This 68-residue minibinder is designed against an SRPBCC domain-containing protein from Sphingomonas koreensis. Proteins of this superfamily typically fold around a deep cavity that can hold nonpolar ligands.

Target sequence: MIAAENEIAIPARPEAVWEVLLDFERYPSWHPFIELVGDPSLGAKIEYRYTGKMLGMGRLRKMHSFARITALAAPIEFAWRMSMGSFLFRIDESYRLERHPTGTRLAHRVEYRGVVARLWRAGITSRAHVMICETDTALRARFVKRPPPRKRGRR

Starting binder sequence: MKITKEEQKKKMASFKEFIIPFMIEDIPELPKEAKEDPGKKDKAIKEMERLAAAIELLLNEIKELEKQ

In silico complex, binder last:
Amino acid sequence: MIAAENEIAIPARPEAVWEVLLDFERYPSWHPFIELVGDPSLGAKIEYRYTGKMLGMGRLRKMHSFARITALAAPIEFAWRMSMGSFLFRIDESYRLERHPTGTRLAHRVEYRGVVARLWRAGITSRAHVMICETDTALRARFVKRPPPRKRGRR
Amino acid sequence: MKITKEEQKKKMASFKEFIIPFMIEDIPELPKEAKEDPGKKDKAIKEMERLAAAIELLLNEIKELEKQ
């Protein structure tokens, strides 16, 4: 099993963050990598679409697959699973929200399992943490008026 | 998880057209690391072999599903 984790502070109440996470129709406006289509309910089958740019690739690629919602405890935990074959390849992704004095502490975890994950370990480990960090940064940006400045490039 | 036969076709097509080509694009990156550090040649060969094996497993699963 390969895992990537990130924790980030979001300056909004957990309920507000939850609303963004479950609003699948608006994912194209903020999520750098995926779209979800379907009913946000426990055990629901949803469409998973990978539409983002991969690190180290020169061209955007698109993927359509299916996932199942494995946890949906508002406003605390949202998780889903995508797989191929019984033991071939599985991805588990989860969000946990905790109330914090200045907003929300978001804990984000992705797990890769199966024979393909073990054999493709180098490719997964080179990408997984950066992808979830970029996702979490984009989520936080929904709750601030301006994006964080890049390094100053005046003149 | 139960999916329709049409959904299974879309999933298989996505693996053939997206995941497997993406894994194939990783193969040439491994020799570049060994070129920069020749002491990593054996590691790069082993990682290329693992990736080829993963691709073969996925292709075999797709072929088995297409027989159904």
């Amino acid at each position: 099993m390969i895992a990537a984790e990130n924790e980030i502070a979001i300056p909004a109440r957990p309920e507000a963050v939850w609303e963004v996470l479950l609003d699948f129709e608006r994912y194209p406006s903020w999520h750098p990598f995926i779209e979800l289509v379907g009913d946000p309910s426990l055990g629901a089958k949803i469409e998973y679409r990978y539409t983002g740019k991969m690190l180290g690739m020169g061209r955007l690629r698109k993927m359509h697959s299916f996932a199942r919602i494995t946890a949906l405890a508002a406003p605390i935990e949202f998780a889903w699973r995508m797989s191929m074959g019984s033991f071939l390849f599985r991805i588990d992704e989860s969000y946990r929200l905790e109330r914090h004095p200045t907003g929300t502490r978001l804990a984000h975890r992705v797990e890769y399992r199966g024979v393909v994950a073990r054999l493709w370990r180098a490719g997964i480990t080179s990408r997984a943490h950066v992808m979830i960090c970029e996702t979490d940064t984009a989520l936080r940006a929904r709750f601030v008026k301006r994006p964080p400045p890049r390094k100053r490039g005046r003149r | 998880m139960k999916i329709t036969k049409e959904e299974q076709k879309k999933k298989m097509a996505s693996f053939k057209e997206f995941i497997i080509p993406f894994m194939i694009e990783d193969i040439p990156e491994l020799p570049k690391e060994a070129k920069e550090d020749p002491g990593k040649k054996d590691k790069a060969i082993k990682e290329m072999e693992r990736l080829a094996a993963a691709i073969e497993l996925l292709l075999n699963e797709i072929k088995e599903l297409e027989k159904q």

The starting design places two helices and a short N-terminal loop on the target. The target offers a mixed surface: strands carrying Lys45, Tyr50, Met63 to Arg68, Met84 and Phe89, loops carrying Met54, Met57 and Arg61, and a helix running from Val115 to Arg127. It is largely nonpolar, with positive charge at Lys45, Arg61 and Arg127.

The binder's first helix does most of the work. Its Phe15, Phe18 and Phe22 lie against target methionines and aromatic residues, while its Glu7, Glu25 and Asp26 form salt bridges with the target's Lys45, Arg61 and Arg127. The second helix adds a mostly nonpolar face, with Leu51, Ala54, Leu57 and Leu58 along the target's Trp120, Leu119, Val116 and Val115. Both the structures and the outcomes described here are computed, and no binding has been measured.

### Design 1: F22Y with E25V

F22Y and E25V, both in the binder's first helix, are together disfavored by the calculation. In the starting design, Phe22 nestles among the target's Met54, Met57, Trp120 and Arg127, and Glu25 pairs with Arg61. With both mutations, the model no longer gives a trustworthy placement, so the new contacts cannot be read. Losing a negative charge beside Arg61 may contribute, but the two effects cannot be separated. The starting design remains the best so far.

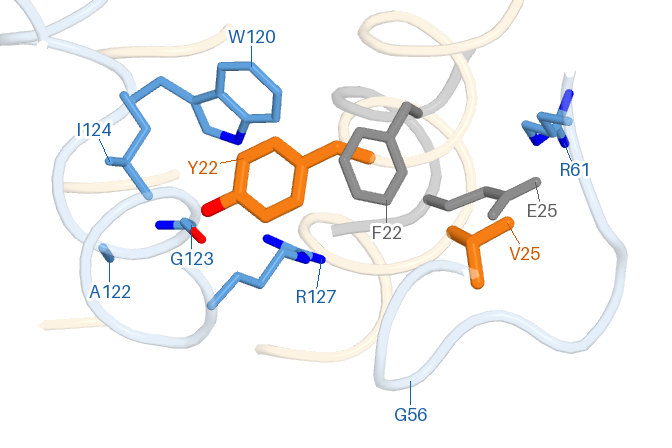
F22Y and E25V laid onto the earlier design's pose, with the old side chains gray, the new ones orange and the target's Gly56, Arg61, Trp120, Ala122, Gly123, Ile124 and Arg127 blue. Throughout, dashed lines are the polar contacts of just the one model drawn; the text counts only contacts that most of the models share.

### Design 2: E7L with L65A

E7L changes the start of the binder's first helix and L65A the end of its second. Predicted affinity falls sharply. Glu7 forms a salt bridge with the target's Lys45 and also rests against Phe66; Leu65 only grazes Met84. No reliable pose emerges for the pair. Leucine cannot replace the charge that Glu7 offers Lys45, which is a plausible part of the loss, although L65A is not tested alone. Neither mutation is kept.

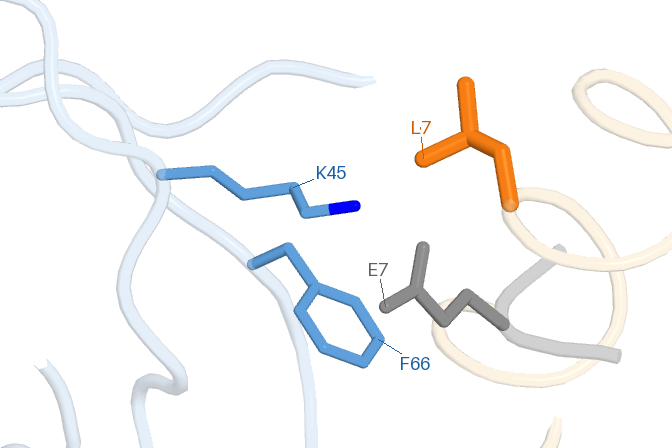
E7L laid onto the earlier design's pose, with the target's Lys45 and Phe66.

### Design 3: E7D with E61Y

E7D keeps the negative charge facing the target's Lys45 but shortens the side chain; E61Y puts an aromatic ring on the second helix, where Glu61 lies against Leu88. The combination is inferior by the score. Its predicted placement is too uncertain to show what either new residue touches. Aspartate's shorter reach toward Lys45 could matter, but this pair alone cannot show which mutation is responsible. The best design so far is still the starting one.

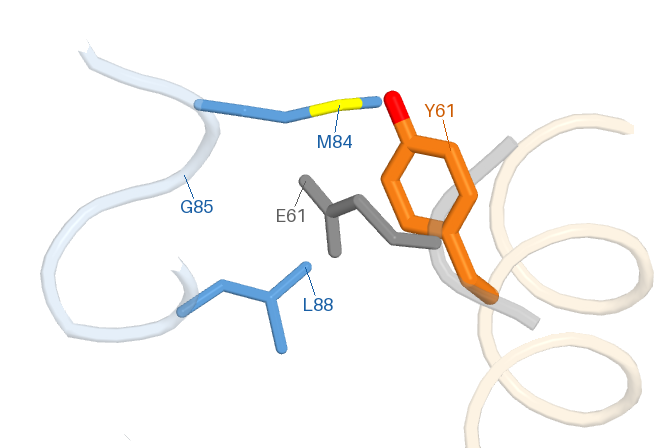
E61Y, from the design that also carries E7D, laid onto the earlier design's pose with the target's Met84, Gly85 and Leu88.

### Design 4: E61Y

E61Y on its own is predicted to be deleterious. The binder's Glu61 sits late in the second helix, against the target's Leu88. A tyrosine there might be expected to suit a nonpolar neighbor, yet the model gives no dependable pose, and the contacts do not explain the loss. The result does show that E61Y is unfavorable without E7D, leaving the contribution of E7D in the previous design open. Glu61 stays.

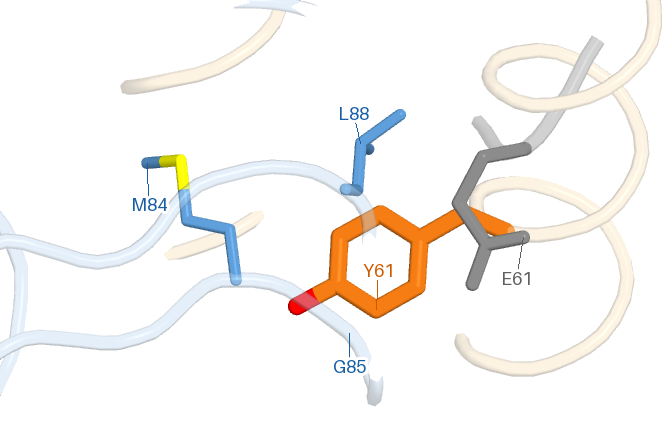
E61Y beside the target's Met84, Gly85 and Leu88.

### Design 5: K11R with F22L

K11R and F22L, both in the first helix, are together favored by the calculation. Lys11 hydrogen-bonds to the backbone of the target's Ser83 and lies along Met84; Arg11 keeps both interactions and adds contact with Ser65. Leu22 touches the same four target residues as Phe22 did: Met54, Met57, Trp120 and Arg127. Elsewhere, the binder's Ala54 loses its contact with Val116. Arginine's larger side chain may help by reaching Ser65, though the pair does not reveal which mutation matters more. Both are carried forward in the new best design so far.

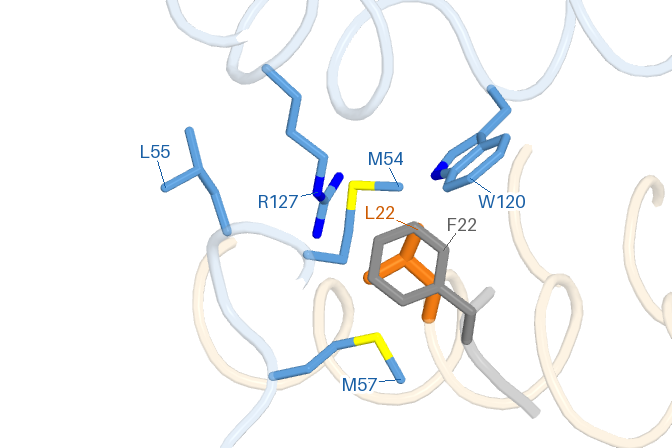
F22L with the target's Met54, Leu55, Met57, Trp120 and Arg127.

### Design 6: D26N

D26N, near the end of the binder's first helix, is strongly disfavored by the calculation. Asp26 makes a hydrogen bond to the target's Trp120 and a salt bridge with Arg127. Asparagine is similar in size and still polar, but it is neutral, so it cannot form that salt bridge. Loss of charge is the likeliest reason for the large drop, even though the uncertain pose hides any replacement contacts. Asp26 is retained.

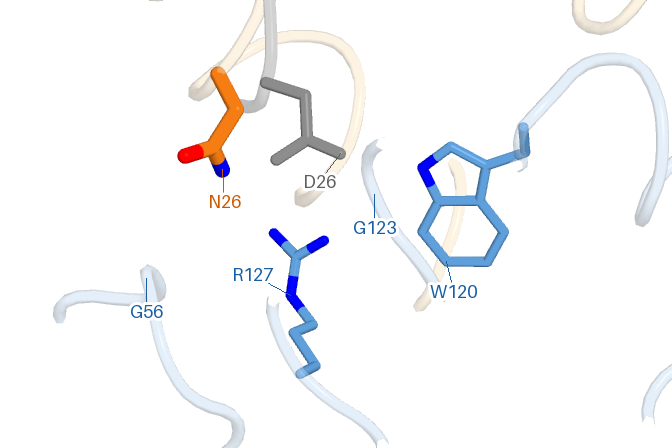
D26N laid onto the earlier design's pose, with the target's Gly56, Trp120, Gly123 and Arg127.

### Design 7: E17I

E17I exchanges a charged residue of the first helix for a nonpolar one, and predicted affinity falls by a wide margin. The binder's Glu17 has only marginal contact with the target's Arg61. Isoleucine gives up a negative charge near that positive residue, which may be unfavorable even without a firm salt bridge. Since the model does not settle on a clear arrangement, this remains tentative. The best design so far keeps Glu17.

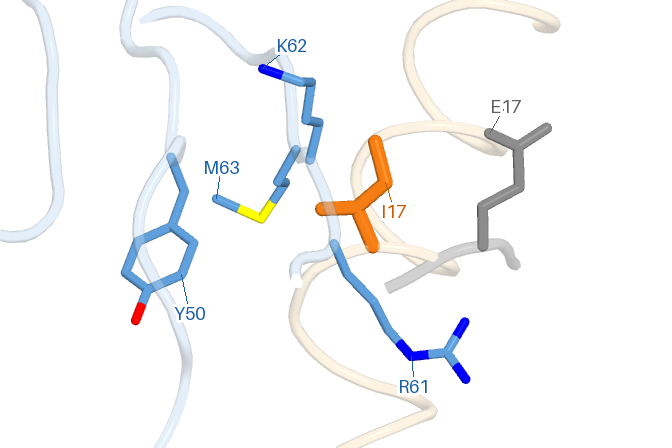
E17I laid onto the earlier design's pose, with the target's Tyr50, Arg61, Lys62 and Met63.

### Design 8: K16A

K16A is predicted to be strongly beneficial. Neither Lys16 nor Ala16 has a lasting contact with the target, so the mutation does not act through a direct contact of its own. Elsewhere, the binder's Arg11 gains a hydrogen bond to Ser65 and contact with Phe66, and Met12 reaches Leu88. Against this, Met1 withdraws from Ala67 and Arg68, and the salt bridge between Glu7 and the target's Lys45 disappears. These mixed changes do not explain so large a gain. K16A joins K11R and F22L in the best design so far.

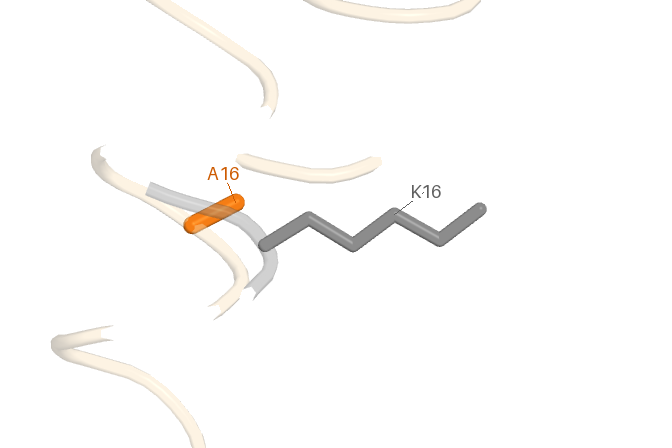
K16A on the binder's first helix, with no target residue close enough to be drawn.

### Design 9: E25D with A53I

E25D shortens an acidic side chain in the first helix, and A53I enlarges a nonpolar one in the second. Together they are superior by the score. The binder's Glu25, which by now lies against the target's Met57, gives way to an Asp25 without a stable contact. Ile53 stays against Leu119, where Ala53 was, and the backbone of Lys2 gains a hydrogen bond to Lys45. Met12 loses Leu88. A larger nonpolar side chain facing Leu119 could account for some of the improvement, but the mutations are not separated. Both are carried forward.

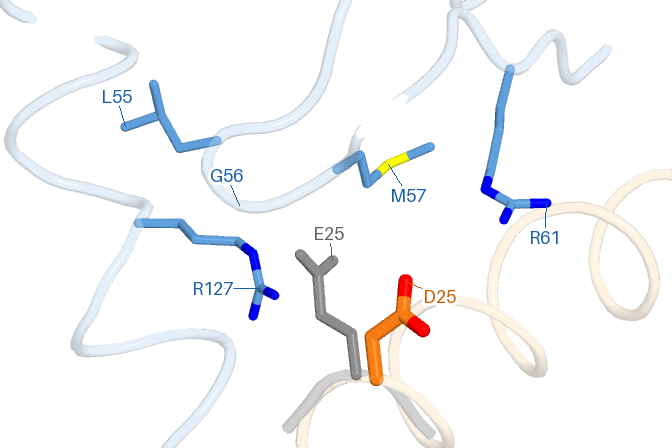
E25D with the target's Leu55, Gly56, Met57, Arg61 and Arg127.

### Design 10: M23L with I55V

M23L and I55V are both modest changes between nonpolar residues, yet the pair is heavily disfavored by the calculation. The binder's Met23 lies against the target's Trp120 from the first helix; Ile55, in the second, has no settled target contact. The model offers no trustworthy pose for the variant. Because polarity hardly changes, the contacts leave the size of the loss unexplained, and it cannot be assigned to either position. Met23 and Ile55 remain.

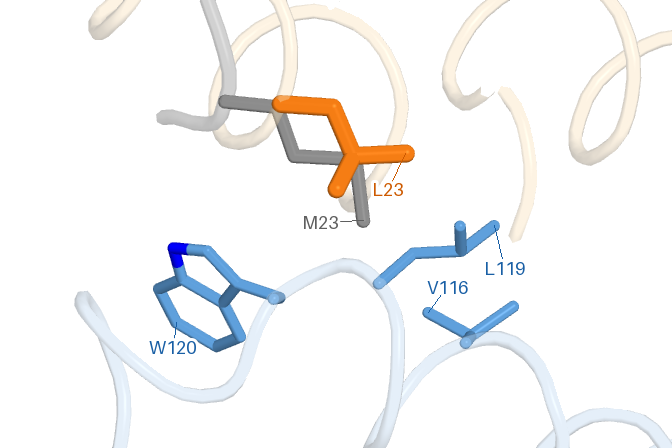
M23L with the target's Val116, Leu119 and Trp120.

### Design 11: E61Y

E61Y is now placed in the improved background, and again it is predicted to be deleterious. This time the pose can be read: Tyr61 keeps the contact with the target's Leu88 and adds one with Gly85. Met12 also regains Leu88, but the Lys2 backbone hydrogen bond to Lys45 and the contact between Ile3 and Phe66 are lost. The extra contact at position 61 evidently does not bring a better score, and the local contacts do not say why. Glu61 is kept.

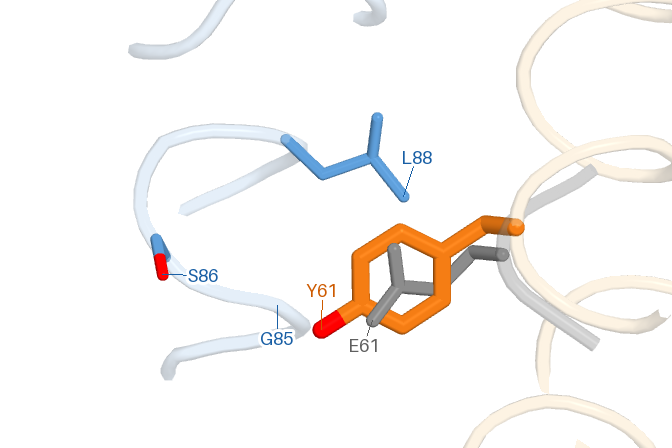
E61Y in the improved background, with the target's Gly85, Ser86 and Leu88.

### Design 12: E47A with R50F

E47A and R50F remove two charged side chains from the second helix, and the result is far inferior by the score. The binder's Glu47 just brushes the target's Ala122, while Arg50 lies along Leu119. Phenylalanine would seem compatible with a leucine neighbor, so the known contacts do not account for the large loss. The new pose is uncertain, and neither mutation is tested alone. The best design so far does not change.

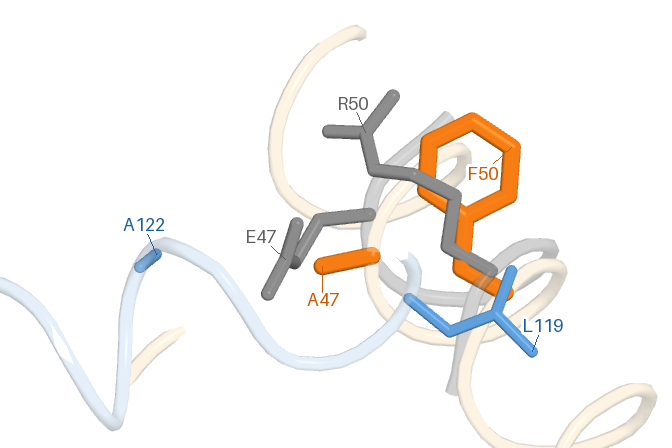
R50F and E47A with the target's Leu119 and Ala122.

### Design 13: S14L

S14L replaces a small polar residue in the first helix with a larger nonpolar one, and predicted affinity drops steeply. The side chain of the binder's Ser14 hydrogen-bonds to the backbone of the target's His64. Leu14 cannot do so and makes only slight contact with Lys62, Met63 and His64. Met12 gains Leu88, but Arg11 loses its hydrogen bond to Ser65 and its contact with Met84, and the Lys2 backbone bond to Lys45 goes too. The missing hydrogen bond at His64 is a likely contributor. Ser14 stays.

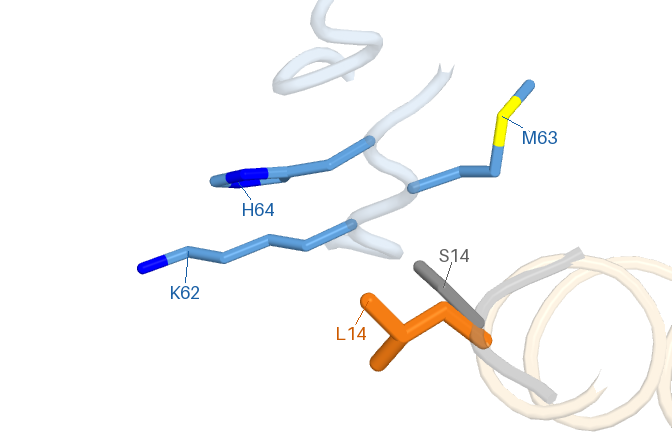
S14L with the target's Lys62, Met63 and His64.

### Design 14: L51N

L51N introduces a polar side chain into the nonpolar face of the second helix. The calculation disfavors it. Leu51 rests against the target's Trp120, whereas Asn51 has only faint contact with Trp120 and Leu119. The Lys2 backbone hydrogen bond to Lys45 is also lost. Asparagine's polarity probably suits the broad aromatic surface of Trp120 less well than leucine does. Leu51 remains in the best design so far.

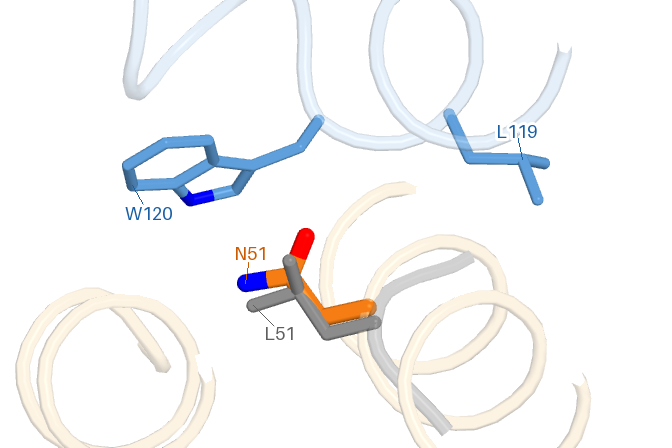
L51N with the target's Leu119 and Trp120.

### Design 15: P21G

P21G strips the side chain from a first-helix position, and the change is predicted to be deleterious. The binder's Pro21 lies against the target's Arg61; Gly21 scarcely reaches it. Nearby, Leu22 gains contact with Arg61, and Asp25 gains a salt bridge with Arg61 and contact with Met57. These do not rescue the score, while Arg11 loses Met84, Leu51 loses Trp120 and the Lys2 backbone bond to Lys45 vanishes. Glycine's lack of a side chain offers a simple partial explanation. Pro21 is retained.

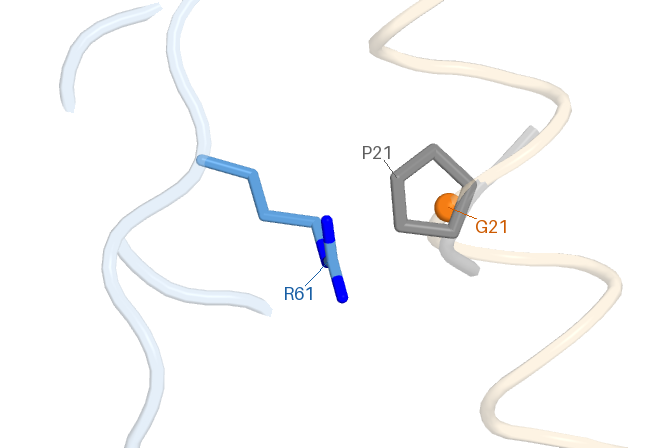
P21G with the target's Arg61.

### Design 16: M12L

M12L swaps one nonpolar residue of the first helix for another, but it is strongly disfavored by the calculation. Both Met12 and Leu12 lie against the target's Met84, so the direct contact gives no reason for the loss. Farther away, Phe15 gains Val116, while Arg11 loses its hydrogen bond to Ser65, Leu51 loses Trp120 and Ala54 loses Leu119. These changes accompany the lower score without proving its cause. Met12 stays.

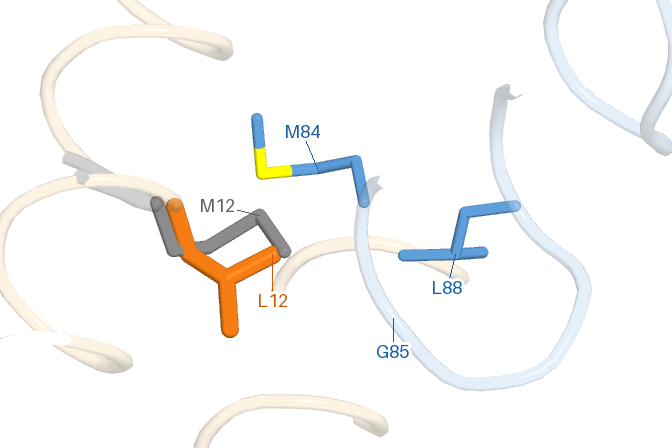
M12L with the target's Met84, Gly85 and Leu88.

### Design 17: M1V with Q8T

M1V alters the N-terminal loop and Q8T the first helix; together they are far inferior by the score. Met1 lies against the target's Lys45, and Val1 instead makes a backbone hydrogen bond to it. Position 8 has no stable target contact before or after. Arg11 gains His64, Met12 gains Leu88 and Phe15 gains Val116, but Arg11 loses its hydrogen bonds to Ser65 and to the backbone of Ser83, and Lys2 loses its backbone bond to Lys45. The lost polar contacts may contribute, though neither mutation can be singled out. Both are set aside.

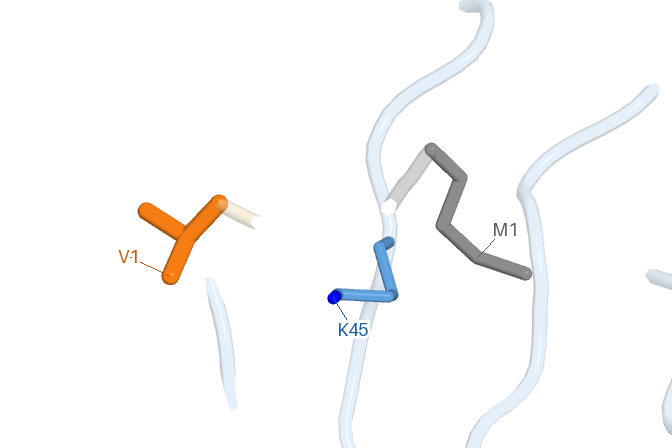
M1V with the earlier binder laid onto the new pose, beside the target's Lys45.

### Design 18: F18L

F18L replaces an aromatic residue of the first helix with a smaller nonpolar one and is predicted to be essentially neutral. Phe18 touches the target's Tyr50, Met54, Arg61 and Met63. Leu18 keeps all but Met54, and the binder's Ser14 gains contact with Met63. The retained nonpolar character may be enough to hold the score level. With no clear advantage, F18L is not carried forward.

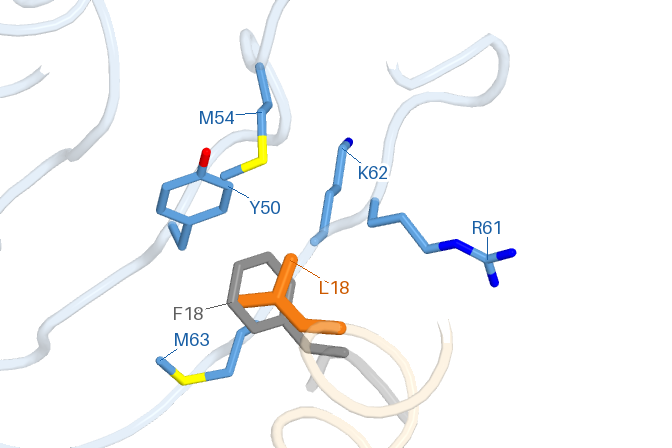
F18L with the target's Tyr50, Met54, Arg61, Lys62 and Met63.

### The best design overall

The best design overall is the one reached with E25D and A53I. It carries K11R, K16A, F22L, E25D and A53I, and it is favored over the starting design by a large computed margin.

Final binder sequence: MKITKEEQKKRMASFAEFIIPLMIDDIPELPKEAKEDPGKKDKAIKEMERLAIAIELLLNEIKELEKQ

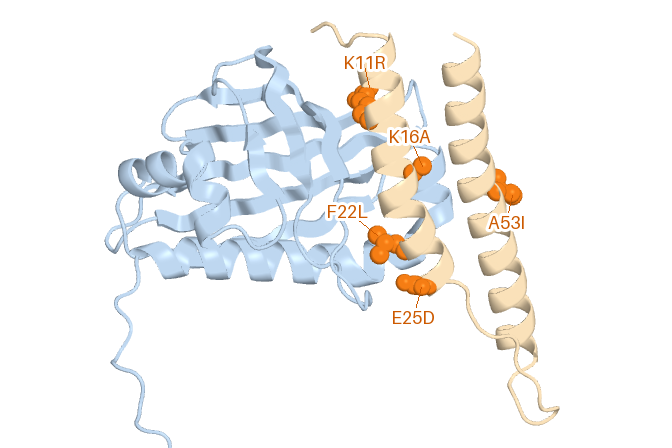
The whole final complex, with the target pale blue, the binder pale orange and the side chains that differ from the starting design shown as orange spheres.

### What this target wants from a binder

The predictions favor a first helix that combines nonpolar contact with well-placed polar groups. Asp26 is the clearest charged position: it faces the target's Arg127 and Trp120, and its neutral counterpart scores far worse. An acidic residue at position 7 suits Lys45, but its replacements are tested only in pairs, so its importance is less certain. Ser14 should stay small and able to hydrogen-bond to the backbone of His64. Arg11 fits beside Ser65, Ser83 and Met84, although its benefit is not isolated from that of F22L.

Nonpolar side chains suit positions 18 and 22, near the target's methionines. Leucine and phenylalanine score alike at 18, and leucine at 22 belongs to a favored pair. Met12 is worth keeping, even though its contacts do not explain why leucine fares so poorly. On the second helix, Leu51 suits Trp120 better than asparagine does, and Ile53 is a promising but unisolated choice beside Leu119.

The predictions advise against tyrosine at position 61, which is unfavorable in both backgrounds where it is tried alone, and against glycine at 21 or isoleucine at 17. They favor alanine at 16, a reminder that a position without target contact can still matter to the score. More contacts do not guarantee a better prediction, and only experiment can show whether any of these designs binds.